# Mutating a nanobody against a GNAT family N-acetyltransferase

The target is a GNAT family N-acetyltransferase, possibly only one domain of it, and the binder is a nanobody.

Target sequence: MGRLIRLDRTGHTTLTEWSATDPEAHETAAAAFRRELDSGMLASAPQADGTAEVVRELPVDAELVVLRRPIAGG

Starting nanobody, numbered sequentially from its first residue: QVQLQESGGGLVMTGGSLRLSCAVSGRTDSLFLAAWFRQAPGKEREFVSGMNLILDRTYSADSVKDRFTISRDKTKNTVYLQMNSLKPEDTAVYYCAAGELVSTGVSTDPNDYDYWGQGTQVTVSS

This is the structural model for those sequences.
Amino acid sequence: MGRLIRLDRTGHTTLTEWSATDPEAHETAAAAFRRELDSGMLASAPQADGTAEVVRELPVDAELVVLRRPIAGG
Amino acid sequence: QVQLQESGGGLVMTGGSLRLSCAVSGRTDSLFLAAWFRQAPGKEREFVSGMNLILDRTYSADSVKDRFTISRDKTKNTVYLQMNSLKPEDTAVYYCAAGELVSTGVSTDPNDYDYWGQGTQVTVSS
């Protein structure tokens, strides 16, 4: 099961969830994901070791996708 | 901004059970990792059991994986360590730790944990 969270200075908020075996849930989550990117959010898919890959589309097989505002100047 | 307080330690006979608690306060929604470490006299601190607080994924050291279980109660902001079939070699000070590292796994590296409790003594007698 995948989970889309938004992270800010106060913590995190779960926006939606999906499963690789439920295409309708993934389509709904992908729509929410696109809206967040369109609003200027940056998305990444963290790994078990804490490194993260920037993503531009919602991966079906990701366990966690994190949205945050880009850091100023970076 | 995050405070951890352990409780539940004590003296117990070989084969007995204890449940350790770690009350977490402050900015608890910034935490992604929780773990228990232990340190016996004359030894280095070692990882015991840990949990990813977002995905609820758990991992335990081989020496305890069949006997100890980490869990949490989100409503009480409390992390637990259920310790069964205790042995004298489990005697140690047990530390609760929490971290803000965003990850899909569980870290066994104490350097990945930002906040630590003061520890609670567990003594297992023959």
């Amino acid at each position: 099961m995948g989970r889309l969270i938004r992270l800010d200075r106060t913590g995190h908020t779960t926006l939606t969830e999906w499963s690789a075996t439920d295409p309708e849930a993934h389509e709904t989550a992908a729509a929410a994901f696109r809206r967040e990117l369109d609003s200027g959010m940056l998305a990444s898919a963290p790994q078990a070791d804490g490194t993260a890959e920037v993503v531009r589309e919602l991966p079906v097989d990701a366990e966690l996708v994190v949205l945050r505002r880009p850091i100023a100047g970076g | 901004q995050v405070q951890l307080q352990e409780s539940g330690g004590g003296l117990v006979m070989t084969g007995g059970s204890l449940r350790l608690s770690c009350a977490v306060s402050g900015r608890t929604d910034s935490l992604f990792l929780a773990a228990w470490f232990r340190q016996a006299p004359g030894k280095e601190r070692e990882f015991v059991s840990g949990m990813n607080l977002i995905l609820d994924r758990t991992y335990s050291a081989d020496s305890v994986k069949d006997r100890f279980t980490i869990s949490r109660d989100k409503t009480k902001n409390t992390v637990y360590l259920q310790m069964n079939s205790l042995k004298p070699e489990d005697t140690a000070v047990y530390y609760c730790a929490a971290g803000e590292l965003v990850s899909t796994g569980v870290s066994t590296d104490p350097n990945d944990y930002d906040y630590w409790g003061q520890g609670t003594q567990v003594t297992v007698s023959s």

All structures and outcomes below are computed by a model, and no experiment has checked them.

1. Does the binder bind the target better with S30V + T104L? No, the prediction is worse, and the parent sequence stays as it is. Ser30 lies in CDR1 and Thr104 in CDR3. Both mutations trade a small hydroxyl-bearing side chain for a purely greasy one. The model cannot place the nanobody reliably on the target before or after the change, so there are no contacts to explain the result. The loss of polarity may matter, but the two mutations arrive together and neither can be blamed alone.

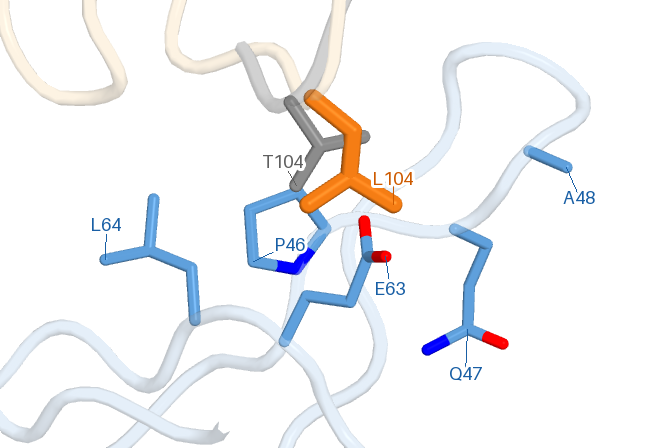
T104L in close-up, with the old side chain in gray, the new one in orange and the target's Pro46, Gln47, Ala48, Glu63 and Leu64 in blue. Throughout, dashed lines are the polar contacts of just the one model drawn; the text counts only contacts that most of the models share.

2. Is T104D likely to strengthen binding? No, it probably weakens it, so Thr104 is kept. This step changes the CDR3 position on its own, replacing a neutral hydroxyl with a negatively charged carboxylate of similar size. The added charge is a plausible culprit, since a charged group is costly to strip of water. That is only an inference, because neither version settles into a dependable modelled pose.

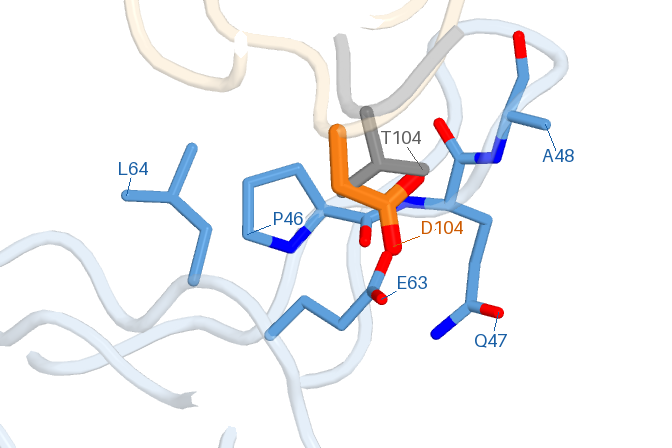
T104D in close-up, with the target's Pro46, Gln47, Ala48, Glu63 and Leu64.

3. Is S103F an upgrade? No, a downgrade by prediction, and the parent sequence is unchanged. Ser103, the CDR3 neighbor of Thr104, is among the smallest side chains, while Phe is large, flat and aromatic. Bulk is the likeliest problem, as a ring needs room that a serine does not. The modelled binding pose is uncertain with either residue, so no specific clash can be named.

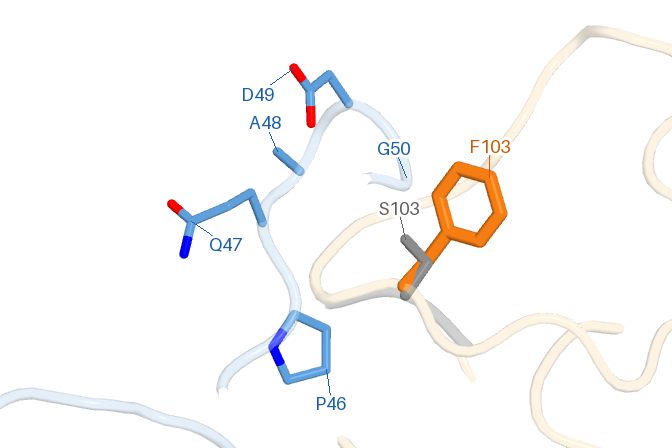
S103F in close-up, with the target's Pro46, Gln47, Ala48, Asp49 and Gly50.

4. Does the binder bind the target better with L55Y? No, it is predicted to bind worse, and Leu55 remains. This position is in CDR2. Tyr keeps some greasy surface but is larger, aromatic and tipped with a hydroxyl. Perhaps the site suits a compact, wholly nonpolar side chain better. The contacts cannot confirm this, since the model is unsure how either version docks.

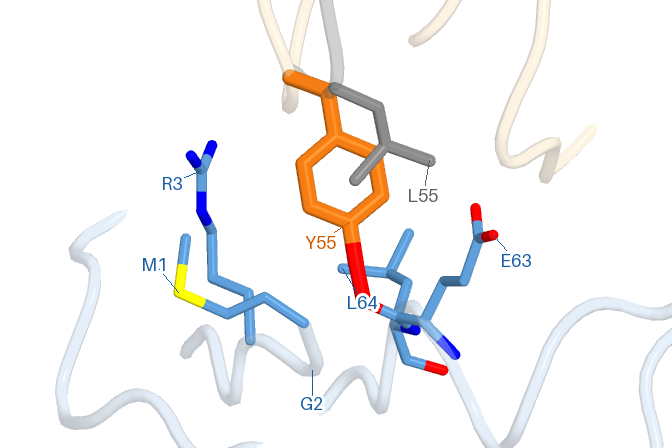
L55Y in close-up, with the target's Met1, Gly2, Arg3, Glu63 and Leu64.

5. Is S103D likely to strengthen binding? No, it probably weakens it, and the parent sequence carries on with Ser103. Asp is only a little larger than Ser, so bulk is a weaker explanation here than it is for Phe. What changes most is charge: a neutral CDR3 side chain becomes negative. That may be unwelcome at this position, though with no trustworthy pose on either side of the change, the reason stays open.

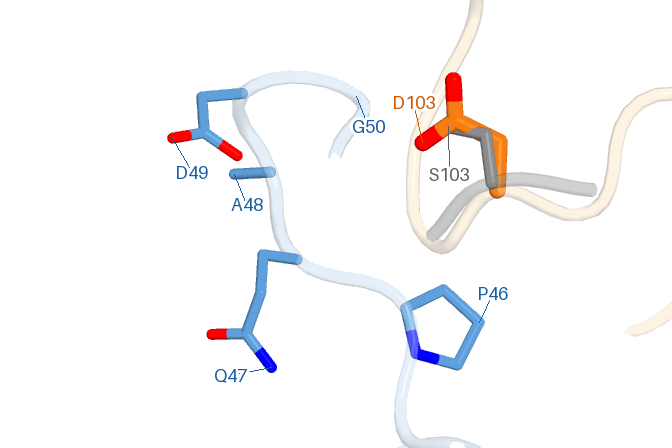
S103D in close-up, with the target's Pro46, Gln47, Ala48, Asp49 and Gly50.

6. Is R57D an upgrade? No, it is a predicted downgrade, and Arg57 stays. The mutation replaces a long, positively charged CDR2 side chain with a short, negative one. Any attraction Arg57 has to an acidic group on the target would turn into repulsion, which could account for the loss. No modelled contact is firm enough at this stage to show such a partner.

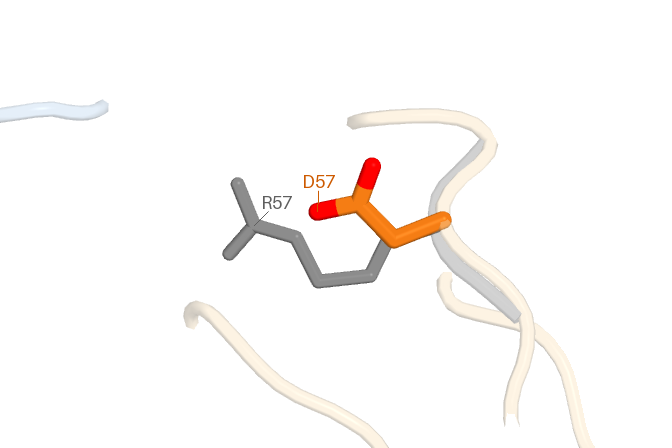
R57D in close-up, with the old binder laid onto the new pose and no target residue close enough to be drawn.

7. Does the binder bind the target better with T104Y? No, worse according to the prediction, so Thr104 is retained. Tyr keeps a hydroxyl but places it at the end of a large aromatic ring. Having a hydroxyl is therefore not enough by itself, and the extra size is probably what hurts. As with the parent sequence, the modelled placement is too uncertain to show which contacts change.

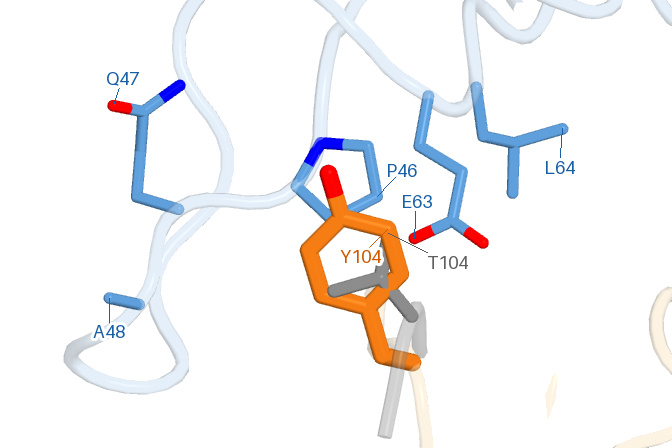
T104Y in close-up, with the target's Pro46, Gln47, Ala48, Glu63 and Leu64.

8. Is L55N likely to strengthen binding? No, it probably weakens it, and the parent sequence again keeps Leu55. Asn is shorter than Leu and carries a polar amide in place of a greasy branched end. If this CDR2 position rests against nonpolar surface, Asn would give up that packing. This is a guess from chemistry alone, as the model offers no reliable contacts for either residue.

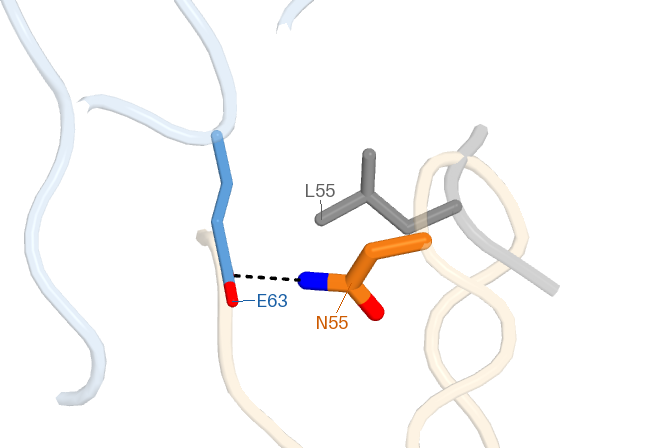
L55N in close-up, with the target's Glu63.

9. Is D29A an upgrade? Yes, an upgrade by prediction, and D29A is carried into the parent sequence. Asp29 is a charged CDR1 residue with no dependable modelled contacts. With Ala in its place, the backbone at position 29 hydrogen-bonds to the target's His12. Any residue has a backbone to offer, so the benefit may come from removing the negative charge, which no longer has to be accommodated near the target.

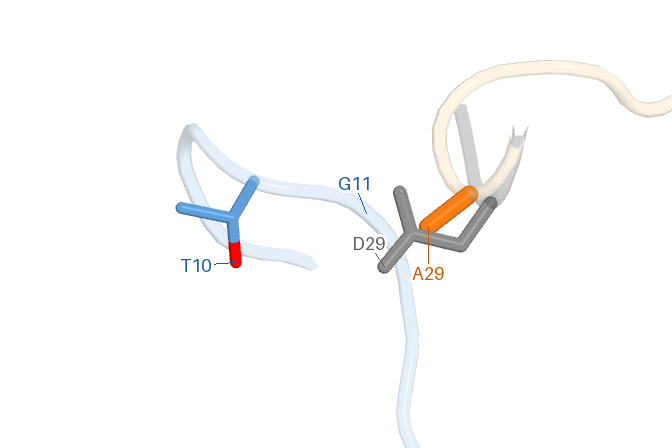
D29A in close-up, with the target's Thr10 and Gly11.

10. Does the binder bind the target better with I54L? Yes, better in the model, and the parent sequence now carries Leu54. In CDR2, Ile54 makes a backbone hydrogen bond to the target's Arg3 and packs against His12. Leu54 keeps both and also reaches the target's Ile5. Nearby, the nanobody's Leu55 now packs against Arg3 and Leu64, and its Asp56 forms a salt bridge with Arg3. The differently branched side chain probably fits this greasy patch better.

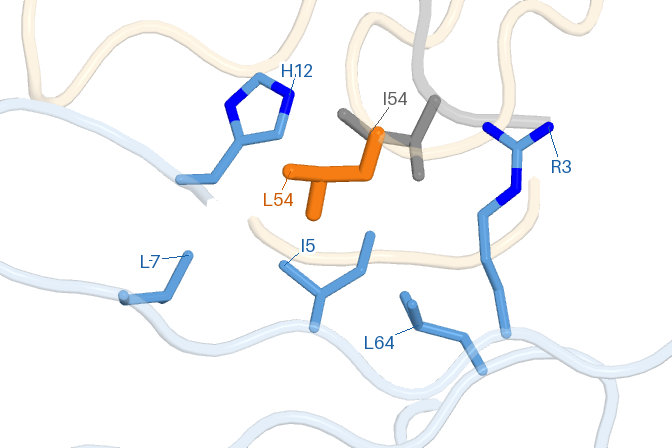
I54L in close-up, with the target's Arg3, Ile5, Leu7, His12 and Leu64.

11. Is S103I likely to strengthen binding? No, it probably weakens it greatly, and the mutation is dropped. In the parent sequence, Ser103 sits snugly against the target's Ala48. With Ile, that contact disappears and the model loses its confidence in how the residue meets the target. Ile is bulkier than Ser and has no hydroxyl, so it is probably a poor match for the space beside Ala48.

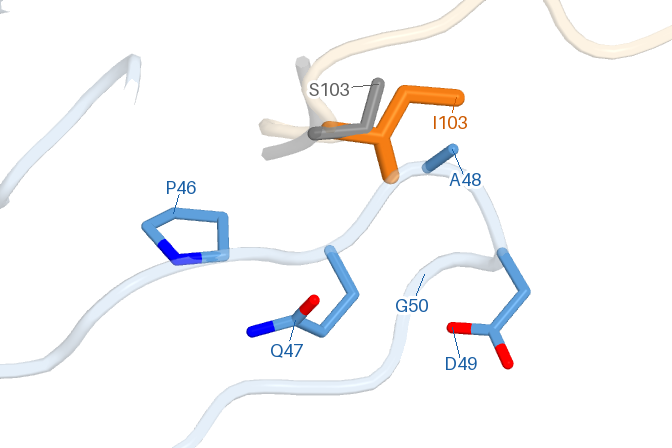
S103I in close-up, with the target's Pro46, Gln47, Ala48, Asp49 and Gly50.

12. Is G105A an upgrade? Yes, a predicted upgrade, and Ala105 joins the parent sequence. Gly105, in CDR3, has no side chain and makes only marginal contact with the target's Ala48. Ala adds a single methyl group, and the residue now packs properly against Ala48. A small nonpolar group meeting another is a sensible reason for the gain.

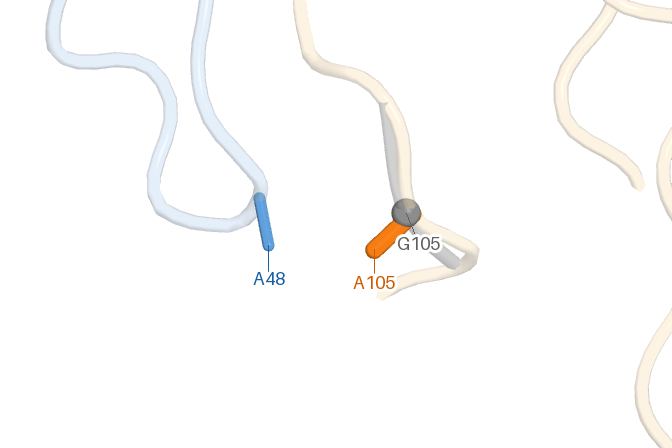
G105A in close-up, with the target's Ala48.

13. Does the binder bind the target better with A29T? No, the prediction is about the same, so the parent sequence keeps Ala29. Ala29 packs against the target's Thr10. Thr29 does this too, touches Gly11 as well, and uses its side chain to hydrogen-bond to the backbone of Arg9. These extra contacts bring no clear predicted benefit, perhaps because the hydroxyl gives up bonds to water in order to make its new one.

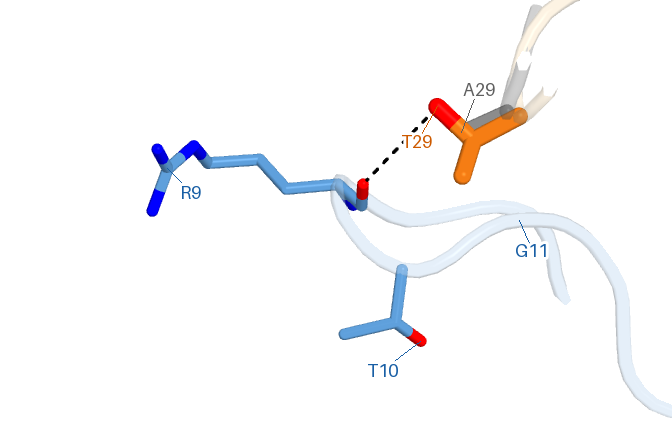
A29T in close-up, with the target's Arg9, Thr10 and Gly11.

14. Is F32V + L53G likely to strengthen binding? No, it probably weakens it severely, and neither mutation is kept. In the parent sequence, Phe32 of CDR1 packs against the target's Leu7, and the backbone of Leu53 in CDR2 hydrogen-bonds to His12. Both contacts vanish from the model, which no longer places these residues with confidence. Val is smaller than Phe and Gly has no side chain, so lost greasy surface may be to blame, but the shares of the two cannot be separated.

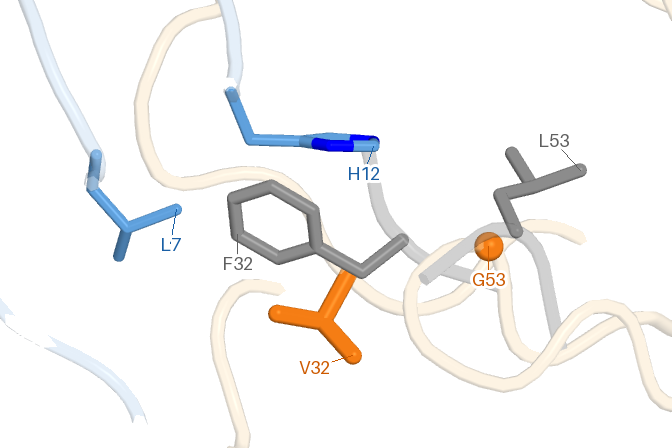
F32V + L53G in close-up, with the target's Leu7 and His12.

15. Is S103R an upgrade? No, a steep downgrade by prediction, and Ser103 stays. The contacts alone would suggest otherwise: Arg103 still packs against the target's Ala48, adds Asp49, and hydrogen-bonds through its side chain to the backbone of Ala48. They do not explain the result. One possibility is that fitting such a long, charged side chain here costs more than its new contacts return.

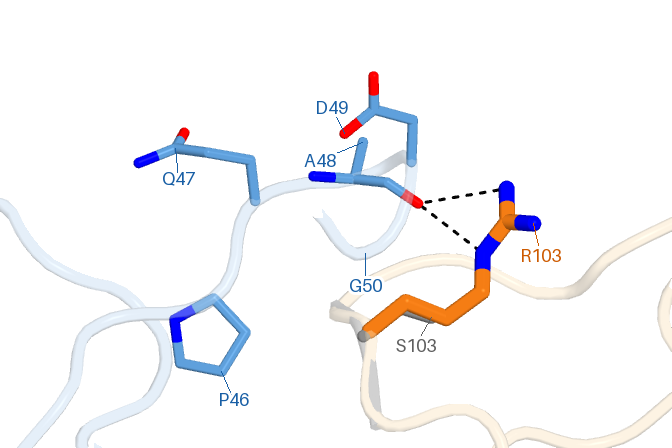
S103R in close-up, with the target's Pro46, Gln47, Ala48, Asp49 and Gly50.

16. Does the binder bind the target better with L55Q? No, far worse in the prediction, and the parent sequence is left alone. Leu55 packs against the target's Arg3 and Leu64. Gln is similar in length but ends in a polar amide, and with it the model has no reliable placement for this residue. Losing nonpolar packing beside Leu64 is the likely cause.

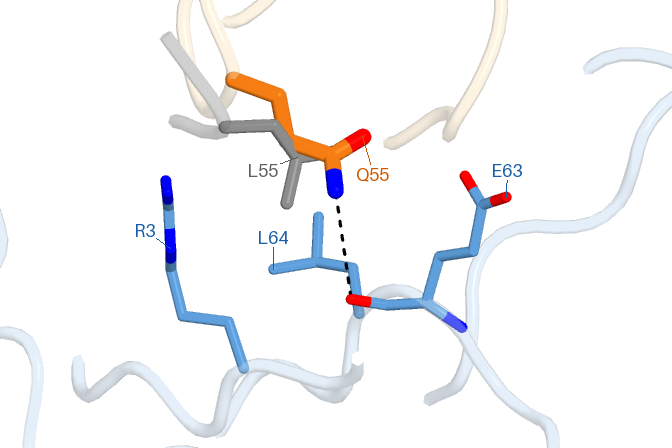
L55Q in close-up, with the target's Arg3, Glu63 and Leu64.

17. Is S103T likely to strengthen binding? No, it is probably neutral, and the parent sequence retains Ser103. Ser103 packs against the target's Ala48, whereas the side chain of Thr103 hydrogen-bonds to the backbone of Gln47 and Ala48. Thr is only one methyl group larger than Ser and keeps the hydroxyl, which may be why it is tolerated. One kind of contact seems to replace another with no clear net gain.

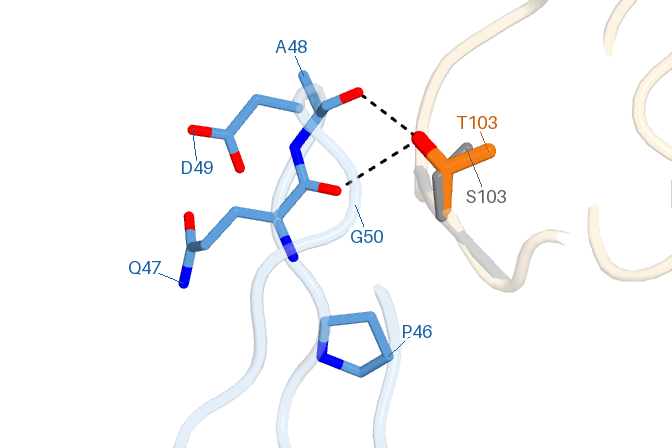
S103T in close-up, with the target's Pro46, Gln47, Ala48, Asp49 and Gly50.

18. Is A29T + L53I an upgrade? Yes, an upgrade in the model, and both mutations enter the parent sequence. Thr29 again hydrogen-bonds through its side chain to the backbone of the target's Arg9 and packs against Thr10 and Gly11. Since A29T is predicted neutral alone in this same parent sequence, the gain seems to depend on L53I, either by itself or in combination. Yet Ile53 makes only slight contact with the target's His12, where Leu53 has a backbone hydrogen bond, so the listed contacts do not explain the improvement.

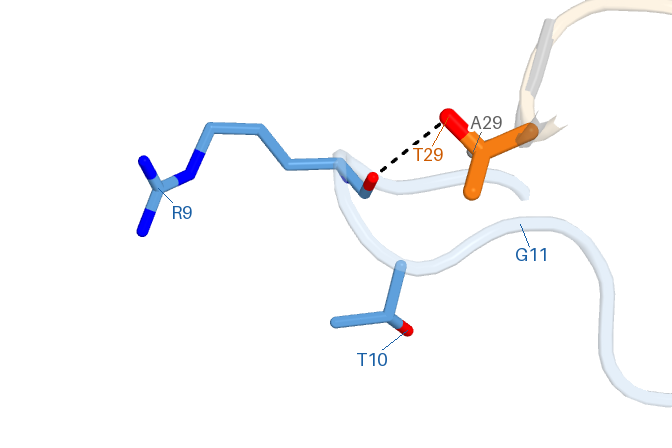
A29T in close-up, with the target's Arg9, Thr10 and Gly11.

The best design is the parent sequence as it stands after step 18. It differs from the starting nanobody by D29T + L53I + I54L + G105A, is predicted to bind far better, and has a confidently modelled interface.

Final nanobody: QVQLQESGGGLVMTGGSLRLSCAVSGRTTSLFLAAWFRQAPGKEREFVSGMNILLDRTYSADSVKDRFTISRDKTKNTVYLQMNSLKPEDTAVYYCAAGELVSTAVSTDPNDYDYWGQGTQVTVSS

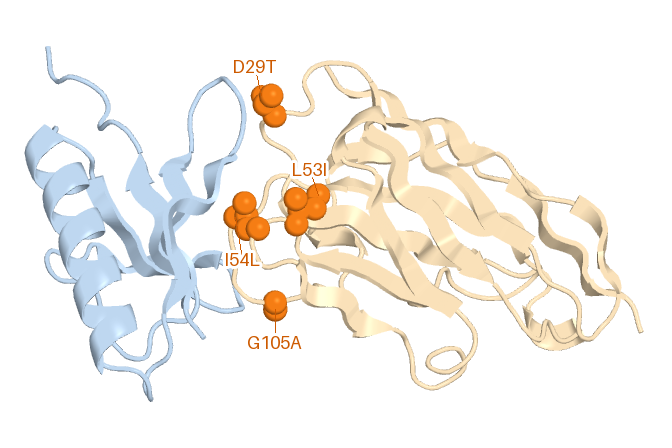
The whole final complex, with the target in pale blue, the binder in pale orange and the side chains that differ from the start shown as orange spheres.

What does this target want from a binder? The predictions favor greasy side chains in CDR2. Leu54 packs against the target's Ile5 and His12, and Leu55 against Arg3 and Leu64. Every replacement tried at 55, whether Tyr, Asn or Gln, is predicted to be worse. Charge helps beside these residues when it is matched: the nanobody's Asp56 pairs with Arg3, and its Arg57 with Glu63. Reversing the charge at 57 is unfavorable, while 56 is never varied.

In CDR3, small side chains are favored against the stretch from Pro46 to Gly50. Position 103 accepts Ser or Thr about equally, but not Phe, Asp, Ile or Arg. Thr104 pairs with Gln47 through its backbone, hydrogen-bonds through its side chain to the backbone of Ala48, and packs against Gln47 and Leu64. Asp and Tyr do worse there, as does Leu, though Leu is tried only alongside S30V. Ala is preferred to Gly at 105. Leu101 and Val102 add packing against Gly50 and Pro46, but are untested.

In CDR1, a small uncharged residue at 29 looks better than Asp. Phe32 packs against Leu7 and is probably worth keeping, although its only replacement comes together with L53G. Ile at 53 is promising but never tested alone.

The things to avoid are bulk or charge at 103 and 104, and polar groups at 55. A longer set of contacts is no guarantee either, as S103R shows.